A binder that covers charged and polar groups must compensate them for the water it displaces, while still fitting the nonpolar surface between them. That is the problem posed by this site on a VapC45 PIN-like domain-containing protein from Hyphomicrobiales, where acidic, basic and hydrophobic side chains lie across loops and helices. The binder is a nanobody of 113 residues, numbered sequentially along its chain rather than by an antibody convention. All structures and binding outcomes here are computed, and none has been checked by experiment.

The target sequence is: MKIAFDENVPIAMVKVFQTFANERQLKRKIGAFEITSAMQYTPKPGDDDYVKKNDVPWIKRFAAAGGRVIISGDAEMRYVPHERLALIQAGMLVFFFDGKWSQWDFFRKCSLLIHHWPGIANRIKRGKAPAFWHVPLSWHEKAKLRKVSTDDPKKLKLERKAKSQHPARSSSLATKKGEPTAAREPTFFDLIAAPAKKR

The starting nanobody is: EVQLVESGGGVVQPGGSLRLSCVASRIDLGRRSMAWYRQTPGNQRDWLATISKRGTASYADSVKGRFTVSRDNAKNTVYLQMNSLRPEDTALYYCRDLYEDYWGQGTLVTVSS

Folding the sequences together gives this model.
């Protein structure tokens, strides 16, 4: 099973987790995985499929290479309509880190991913894709991966706000959008904020 | 050799403003999430702000509303606009590449009380 870490996961974690995934006892317990970086599939300027600031080309290349799983430090992918749709159309199983994960030091990032690795491996083995999962920023035994909608997050937030204020208004927002192009704010990165303490 | 070079630090009065720059060489920032940190003597580096490759920013509570991170990919540069500076903002300020974990050498900001 081929897993890509996106450009918001430190490259050193790709190397560490490739060694981790090759450990004999672990492979027997939870299966074999090939860990790679999204950078290996990212077009360079001058390539026919190069698009500035766009994840669609590397997602397509990764899918064409038999990739099915993405671990992402960039939850914005599900807010950008063409990137979200590319993940869905490619049948991707995506695990997003929440909150201020990107600001953590290397060891804290590794520790969290190791803690949730059995849950991630189990979702990969079940093979139900496309699907989006949130990885909680917690080591508590009861903190589990949470499946999230593949729908436009801005649409879902507007529907929740309309229902909490004026339930009768929520349906009109759905008819106004022929294309899910959104000035997306807030992102679900805004849900959790705890600064890293160690370097 | 990859380099991140911070500049724009200096001495400023409380309530003042500074704009820090982080210029990269031998690394294309256009596909990188970048972050700003600061460090006081005897303490760990504190995260301040992150800017995604798409320009979306997030901030530590201590600087939210006062600091603004931005990028200019044509100049291969990330900025930190610091407004309403306080004596407790006195620190060495670093930029960081979140993918390959490169750091700059830092630029000193002193807010004199």

The first mutant carries R54Y in CDR2. The binder's R54 forms salt bridges with four target carboxylates, D55, D74, E76 and E83, and rests against V80. With R54Y, the binder is predicted to bind less tightly than the starting design, and no reliable pose emerges. A neutral phenol probably cannot replace a guanidinium group amid so much negative charge. The arginine stays.

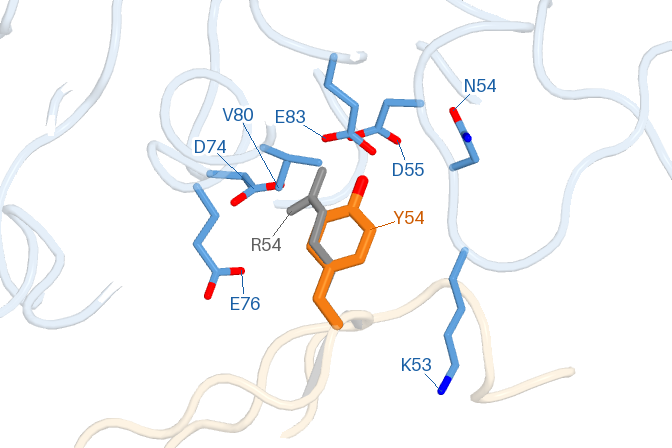
R54Y, with the old side chain in gray, the new one in orange and target residues, including D55, D74, E76 and E83, in blue. Dashes in these pictures mark polar contacts in a single prediction; the text follows the consensus of the predictions, so the two can differ.

The next mutant combines R54H with T56H, replacing the same arginine and a CDR2 threonine that touches and hydrogen-bonds to the target's E76. For this pair, the prediction is worse binding. Again the binder's placement is uncertain. Histidine is shorter than arginine and mostly uncharged, so it may serve the acidic cluster poorly, but the two mutations cannot be judged separately here. Neither is kept.

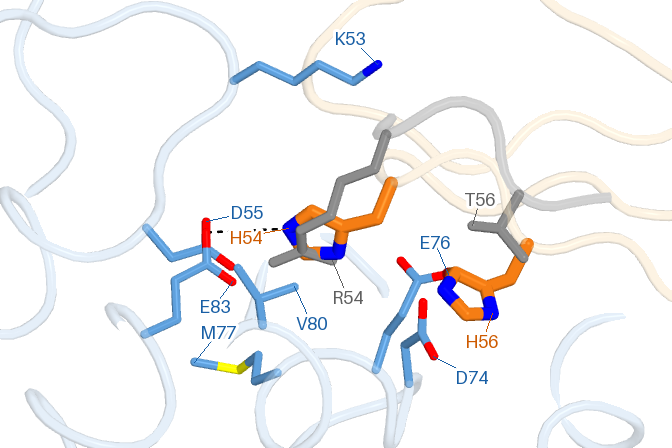
R54H and T56H beside the target's D55, D74, E76 and E83.

Y59W enlarges a CDR2 residue that has no persistent contact with the target. Should Y59W be adopted, the target is expected to be held about equally tightly. The tryptophan finds no lasting partner either, which suggests that this position lies outside the working interface. Elsewhere, the binder's Y37 loses its hydrogen bond to the backbone of target Q103, while the binder's R96 no longer sits near the like-charged target K109. The starting design remains the best design so far.

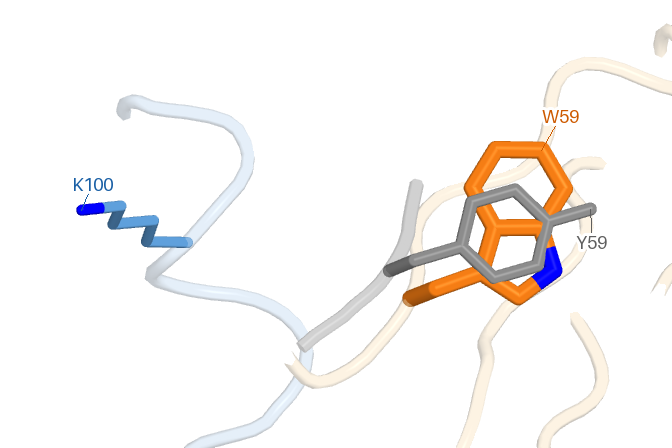
Y59W and the target's K100.

In CDR3, L98N puts an amide in place of a leucine that only grazes the target's P10 and S102. The computed verdict on L98N is essentially unchanged binding. The asparagine brushes P10, the pose shifts, and the binder's S33 loses a hydrogen bond to target N8. The leucine apparently contributes little that can be lost, and the mutation is not carried forward.

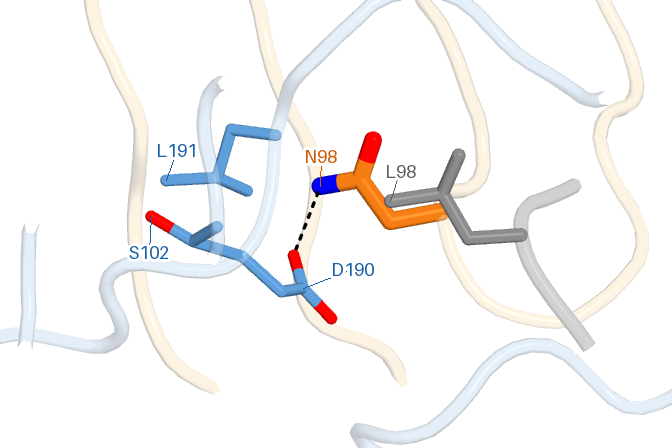
L98N with the target's S102, D190 and L191.

E100F changes a CDR3 glutamate that lies against the target's I11. With E100F, the binder is predicted to bind more tightly. The phenylalanine meets the same isoleucine, and an aromatic ring is plausibly a better neighbor for that hydrocarbon than a carboxylate is. The salt bridge to target E7 also passes from the binder's K53 to its R32. This mutant becomes the best design so far.

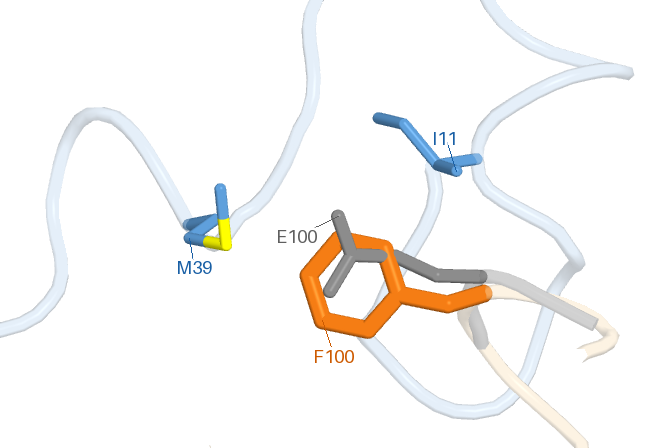
E100F near the target's I11 and M39.

On that background, S33Y replaces a small CDR1 residue that hydrogen-bonds to the target's N8. Here the computed result is better binding. The tyrosine lies against target N8 and D74 and hydrogen-bonds to D74, while the binder's L98 settles against target S102. The gain probably reflects tyrosine's two-part chemistry: its ring covers surface that serine cannot reach, and its hydroxyl gives the carboxylate a partner. S33Y is kept.

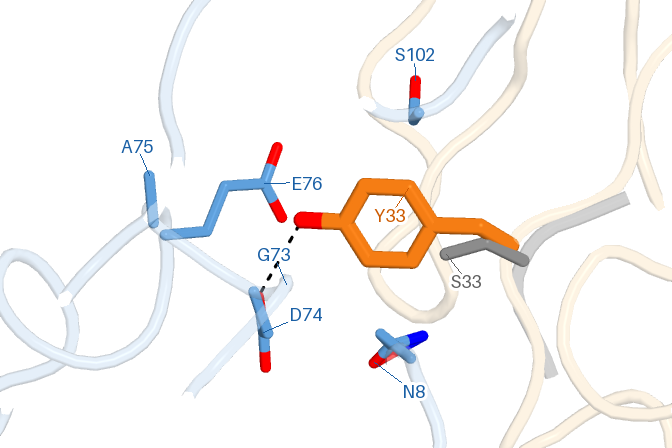
S33Y among the target's N8, D74, A75 and E76.

L98Y alters the CDR3 leucine that now rests on the target's S102. Should L98Y be adopted, the target is expected to be held more tightly. The tyrosine has the same partner, so the contacts offer little explanation, although a broad ring with a polar tip may suit this polar surface better than leucine does. The best design so far now carries E100F, S33Y and L98Y.

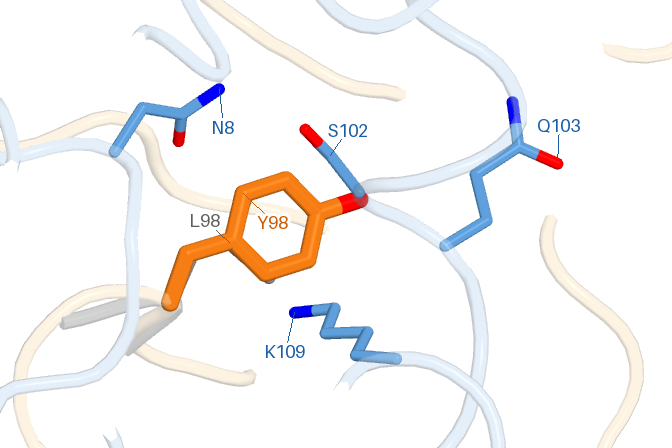
L98Y with the target's N8, S102, Q103 and K109.

The next mutant pairs G30A in CDR1 with Y98I in CDR3. The glycine makes only glancing contact with the target's K53, and the tyrosine lies against target S102. The predicted verdict on the pair is reduced binding. The alanine has no stable partner, the isoleucine leans on target N8 instead of S102, and a hydrogen bond between the binder's R96 and the backbone of target Q103 disappears. Loss of the ring is a plausible cause, but so is loss of glycine's backbone freedom. Both mutations are set aside.

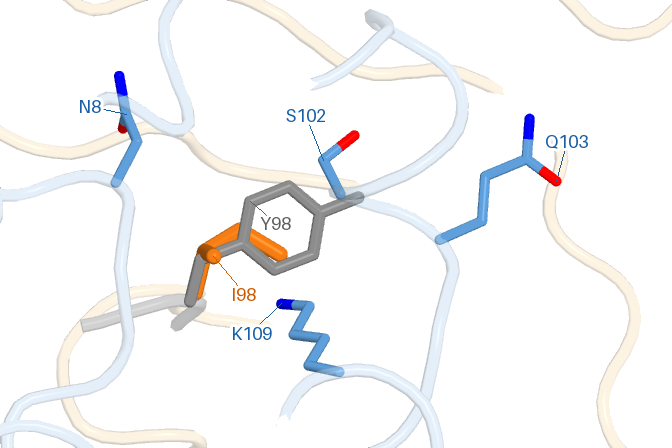
Y98I with the target's N8, S102, Q103 and K109.

R31Y replaces a CDR1 arginine that rests against the target's T42. With R31Y, the binder is predicted to bind far less tightly. The ring touches target T42 and Y50, but the pose shifts. The binder's K53 takes over the salt bridge to target E7 from R32, and the binder's Y99 loses its hydrogen bond to target S37. The penalty seems to come from how the surrounding loops accommodate the ring, since the ring itself finds partners. This mutant is dropped.

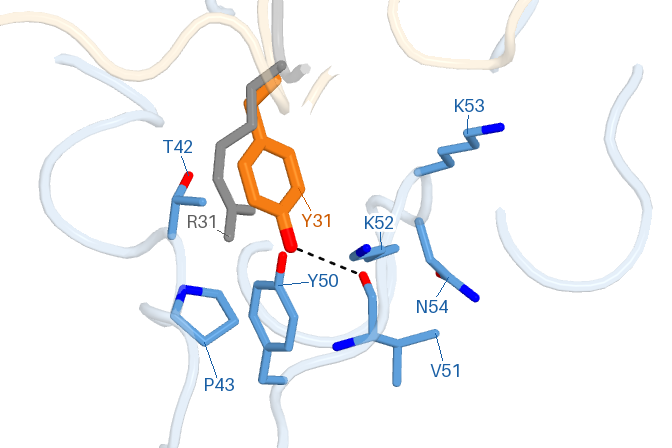
R31Y near the target's T42, P43 and Y50.

Y99V shortens a well-connected CDR3 residue. The tyrosine lies against the target's E7, I11 and M39, hydrogen-bonds to S37, and makes a main-chain hydrogen bond with I11. For this mutant, the prediction is much worse binding, with no dependable pose. Valine has neither the reach nor the hydroxyl to maintain those side-chain contacts, and without them the backbone pairing may fail too. Y99 is retained.

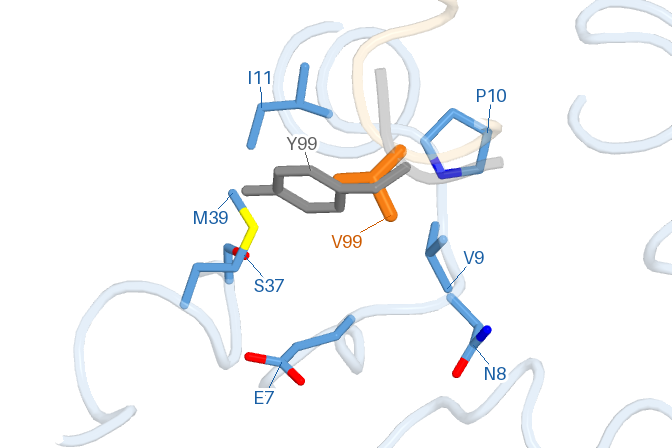
Y99V among the target's E7, I11, S37 and M39.

In CDR2, S52Y enlarges a serine that hydrogen-bonds to the target's E76. Should S52Y be adopted, the target is expected to be held far more weakly. In a shifted pose, the tyrosine merely skims target G99 and S102. The binder's R54 loses its salt bridge to E76, and its R96 loses hydrogen bonds to the backbone of target Q103 and W104. There is probably too little room for a ring where the serine sits, and the serine stays.

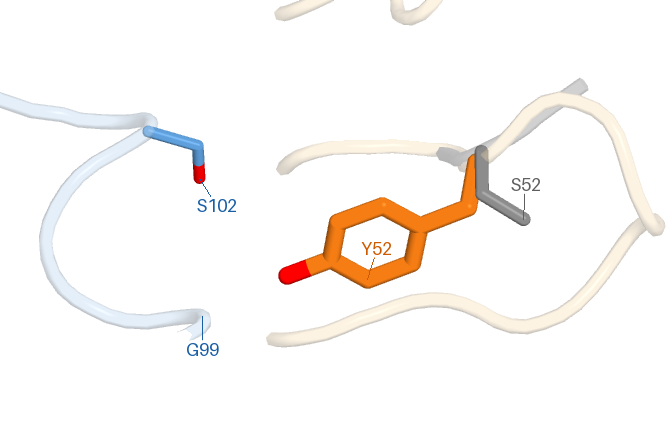
S52Y with the target's G99 and S102.

R54H now appears alone, replacing the arginine that bridges the target's D55, D74, E76 and E83 and touches E76 and V80. The computed verdict on R54H is reduced binding. Histidine keeps the contact with E76 and V80 and hydrogen-bonds to E83, but it forms none of the salt bridges. The pose shifts, and although the binder's R31, R32 and K53 gain contacts, its Y37 and R96 lose their hydrogen bonds to the target backbone. Together with R54Y, this suggests that the cluster needs a long, positively charged side chain. The mutation is not kept.

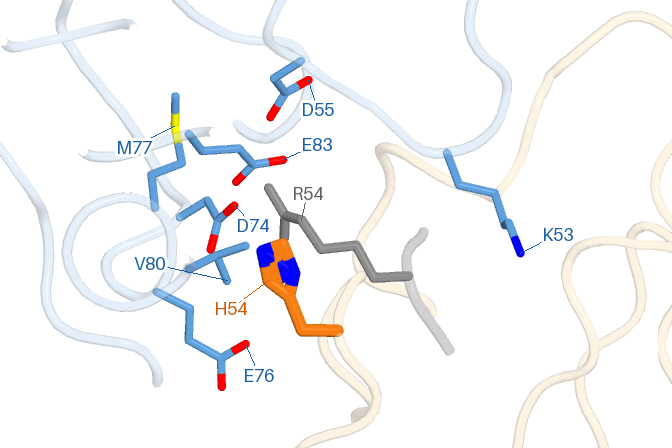
R54H beside the target's D55, D74, E76, V80 and E83.

R31Y and R32Y together replace adjacent CDR1 arginines, the first resting on the target's T42 and the second forming a salt bridge with target E7. With both mutations, the binder is predicted to bind more tightly than the best design so far. The pose shifts, both rings meet target M39, and Y31 also touches T42. The binder's K53 takes up the salt bridge to E7, and its Y33 gains a hydrogen bond to target E76.

Since R31Y alone fares badly on the same background, its effect evidently depends on its neighbor. Two rings may cover the methionine in a way that one cannot, and the hydrogen bond from the binder's Y99 to target S37 survives this time. R32Y is not tested alone, so the gain belongs to the pair, and both are carried forward.

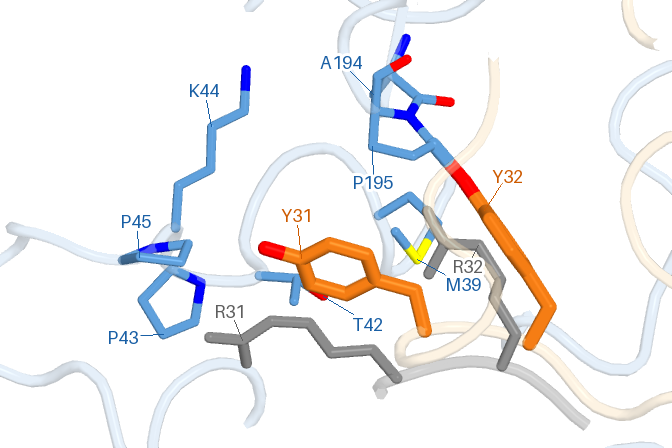
R31Y and R32Y near the target's M39, T42 and P43.

F100L changes the CDR3 phenylalanine, which by now has only slight contact with the target's I11. In this case the computed result is much worse binding, and no trustworthy pose is found. So light a contact does not explain so large a loss. The ring may help to shape CDR3, a role that leucine's hydrophobicity alone would not fill. F100 stays.

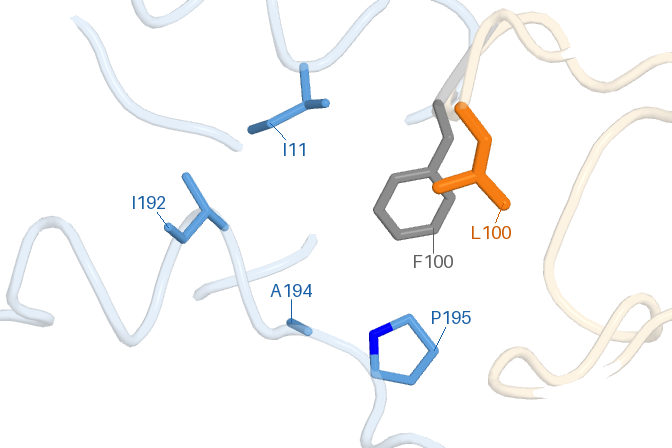
F100L with the target's I11, I192, A194 and P195.

T56G removes the CDR2 side chain at a position that hydrogen-bonds to the target's E76. Should T56G be adopted, the target is expected to be held more tightly. The glycine scarcely reaches E76, and the binder's Y33 also loses its hydrogen bond to that residue, so the contacts do not account for the gain. Glycine may relieve crowding or let the loop adopt a more comfortable conformation. The mutation is kept.

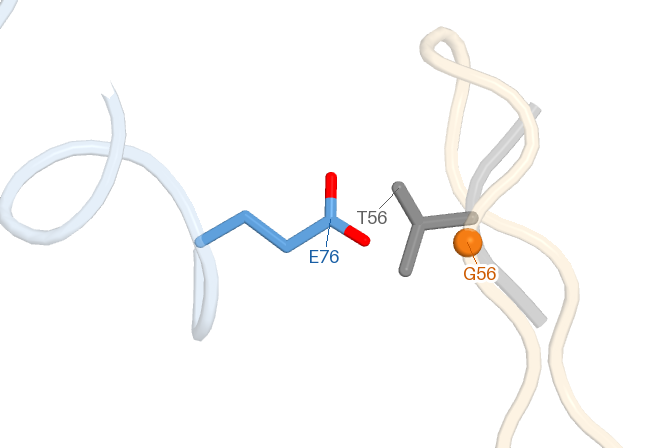
T56G and the target's E76.

The best design overall thus carries R31Y, R32Y, S33Y, T56G, L98Y and E100F. It is predicted to bind far better than the starting nanobody, and its interface is modelled with confidence.

Its sequence is: EVQLVESGGGVVQPGGSLRLSCVASRIDLGYYYMAWYRQTPGNQRDWLATISKRGGASYADSVKGRFTVSRDNAKNTVYLQMNSLRPEDTALYYCRDYYFDYWGQGTLVTVSS

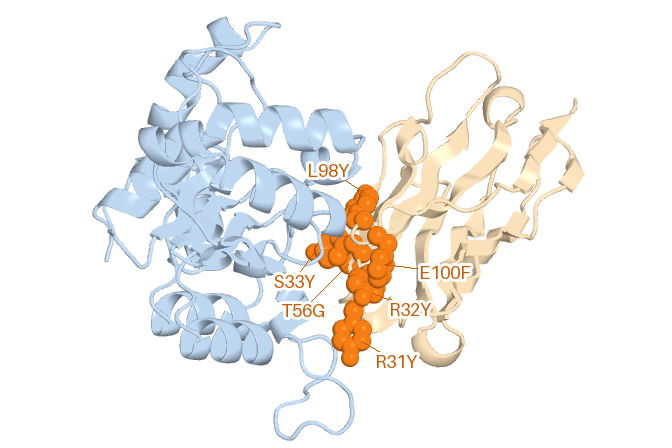
The whole final complex, with the target in pale blue, the binder in pale orange and the side chains that differ from the start as orange spheres.

The predictions favor a binder that meets this target's acidic cluster with positive charge and covers the neighboring surface with aromatic rings. In CDR2, position 54 calls for arginine to engage target D55, D74, E76 and E83, with the binder's K53 bridging to E7 and D55. Beside them, small residues are favored: serine at 52 to hydrogen-bond to E76, and glycine at 56. In CDR1, tyrosines at 31 and 32 jointly cover target M39, with contacts to T42 and E7, while tyrosine at 33 meets N8 and D74.

In CDR3, the models favor tyrosine at 98 against target S102 and Q103, tyrosine at 99 against E7, I11, S37 and M39, and phenylalanine at 100. The binder's R96 and framework Y37 and W47 complete the interface around target Q103, although none is tested by mutation. The changes to avoid, on these predictions, are a neutral residue at 54, a bulky ring at 52, smaller aliphatic residues at 99 or 100, and tyrosine at 31 while arginine remains at 32.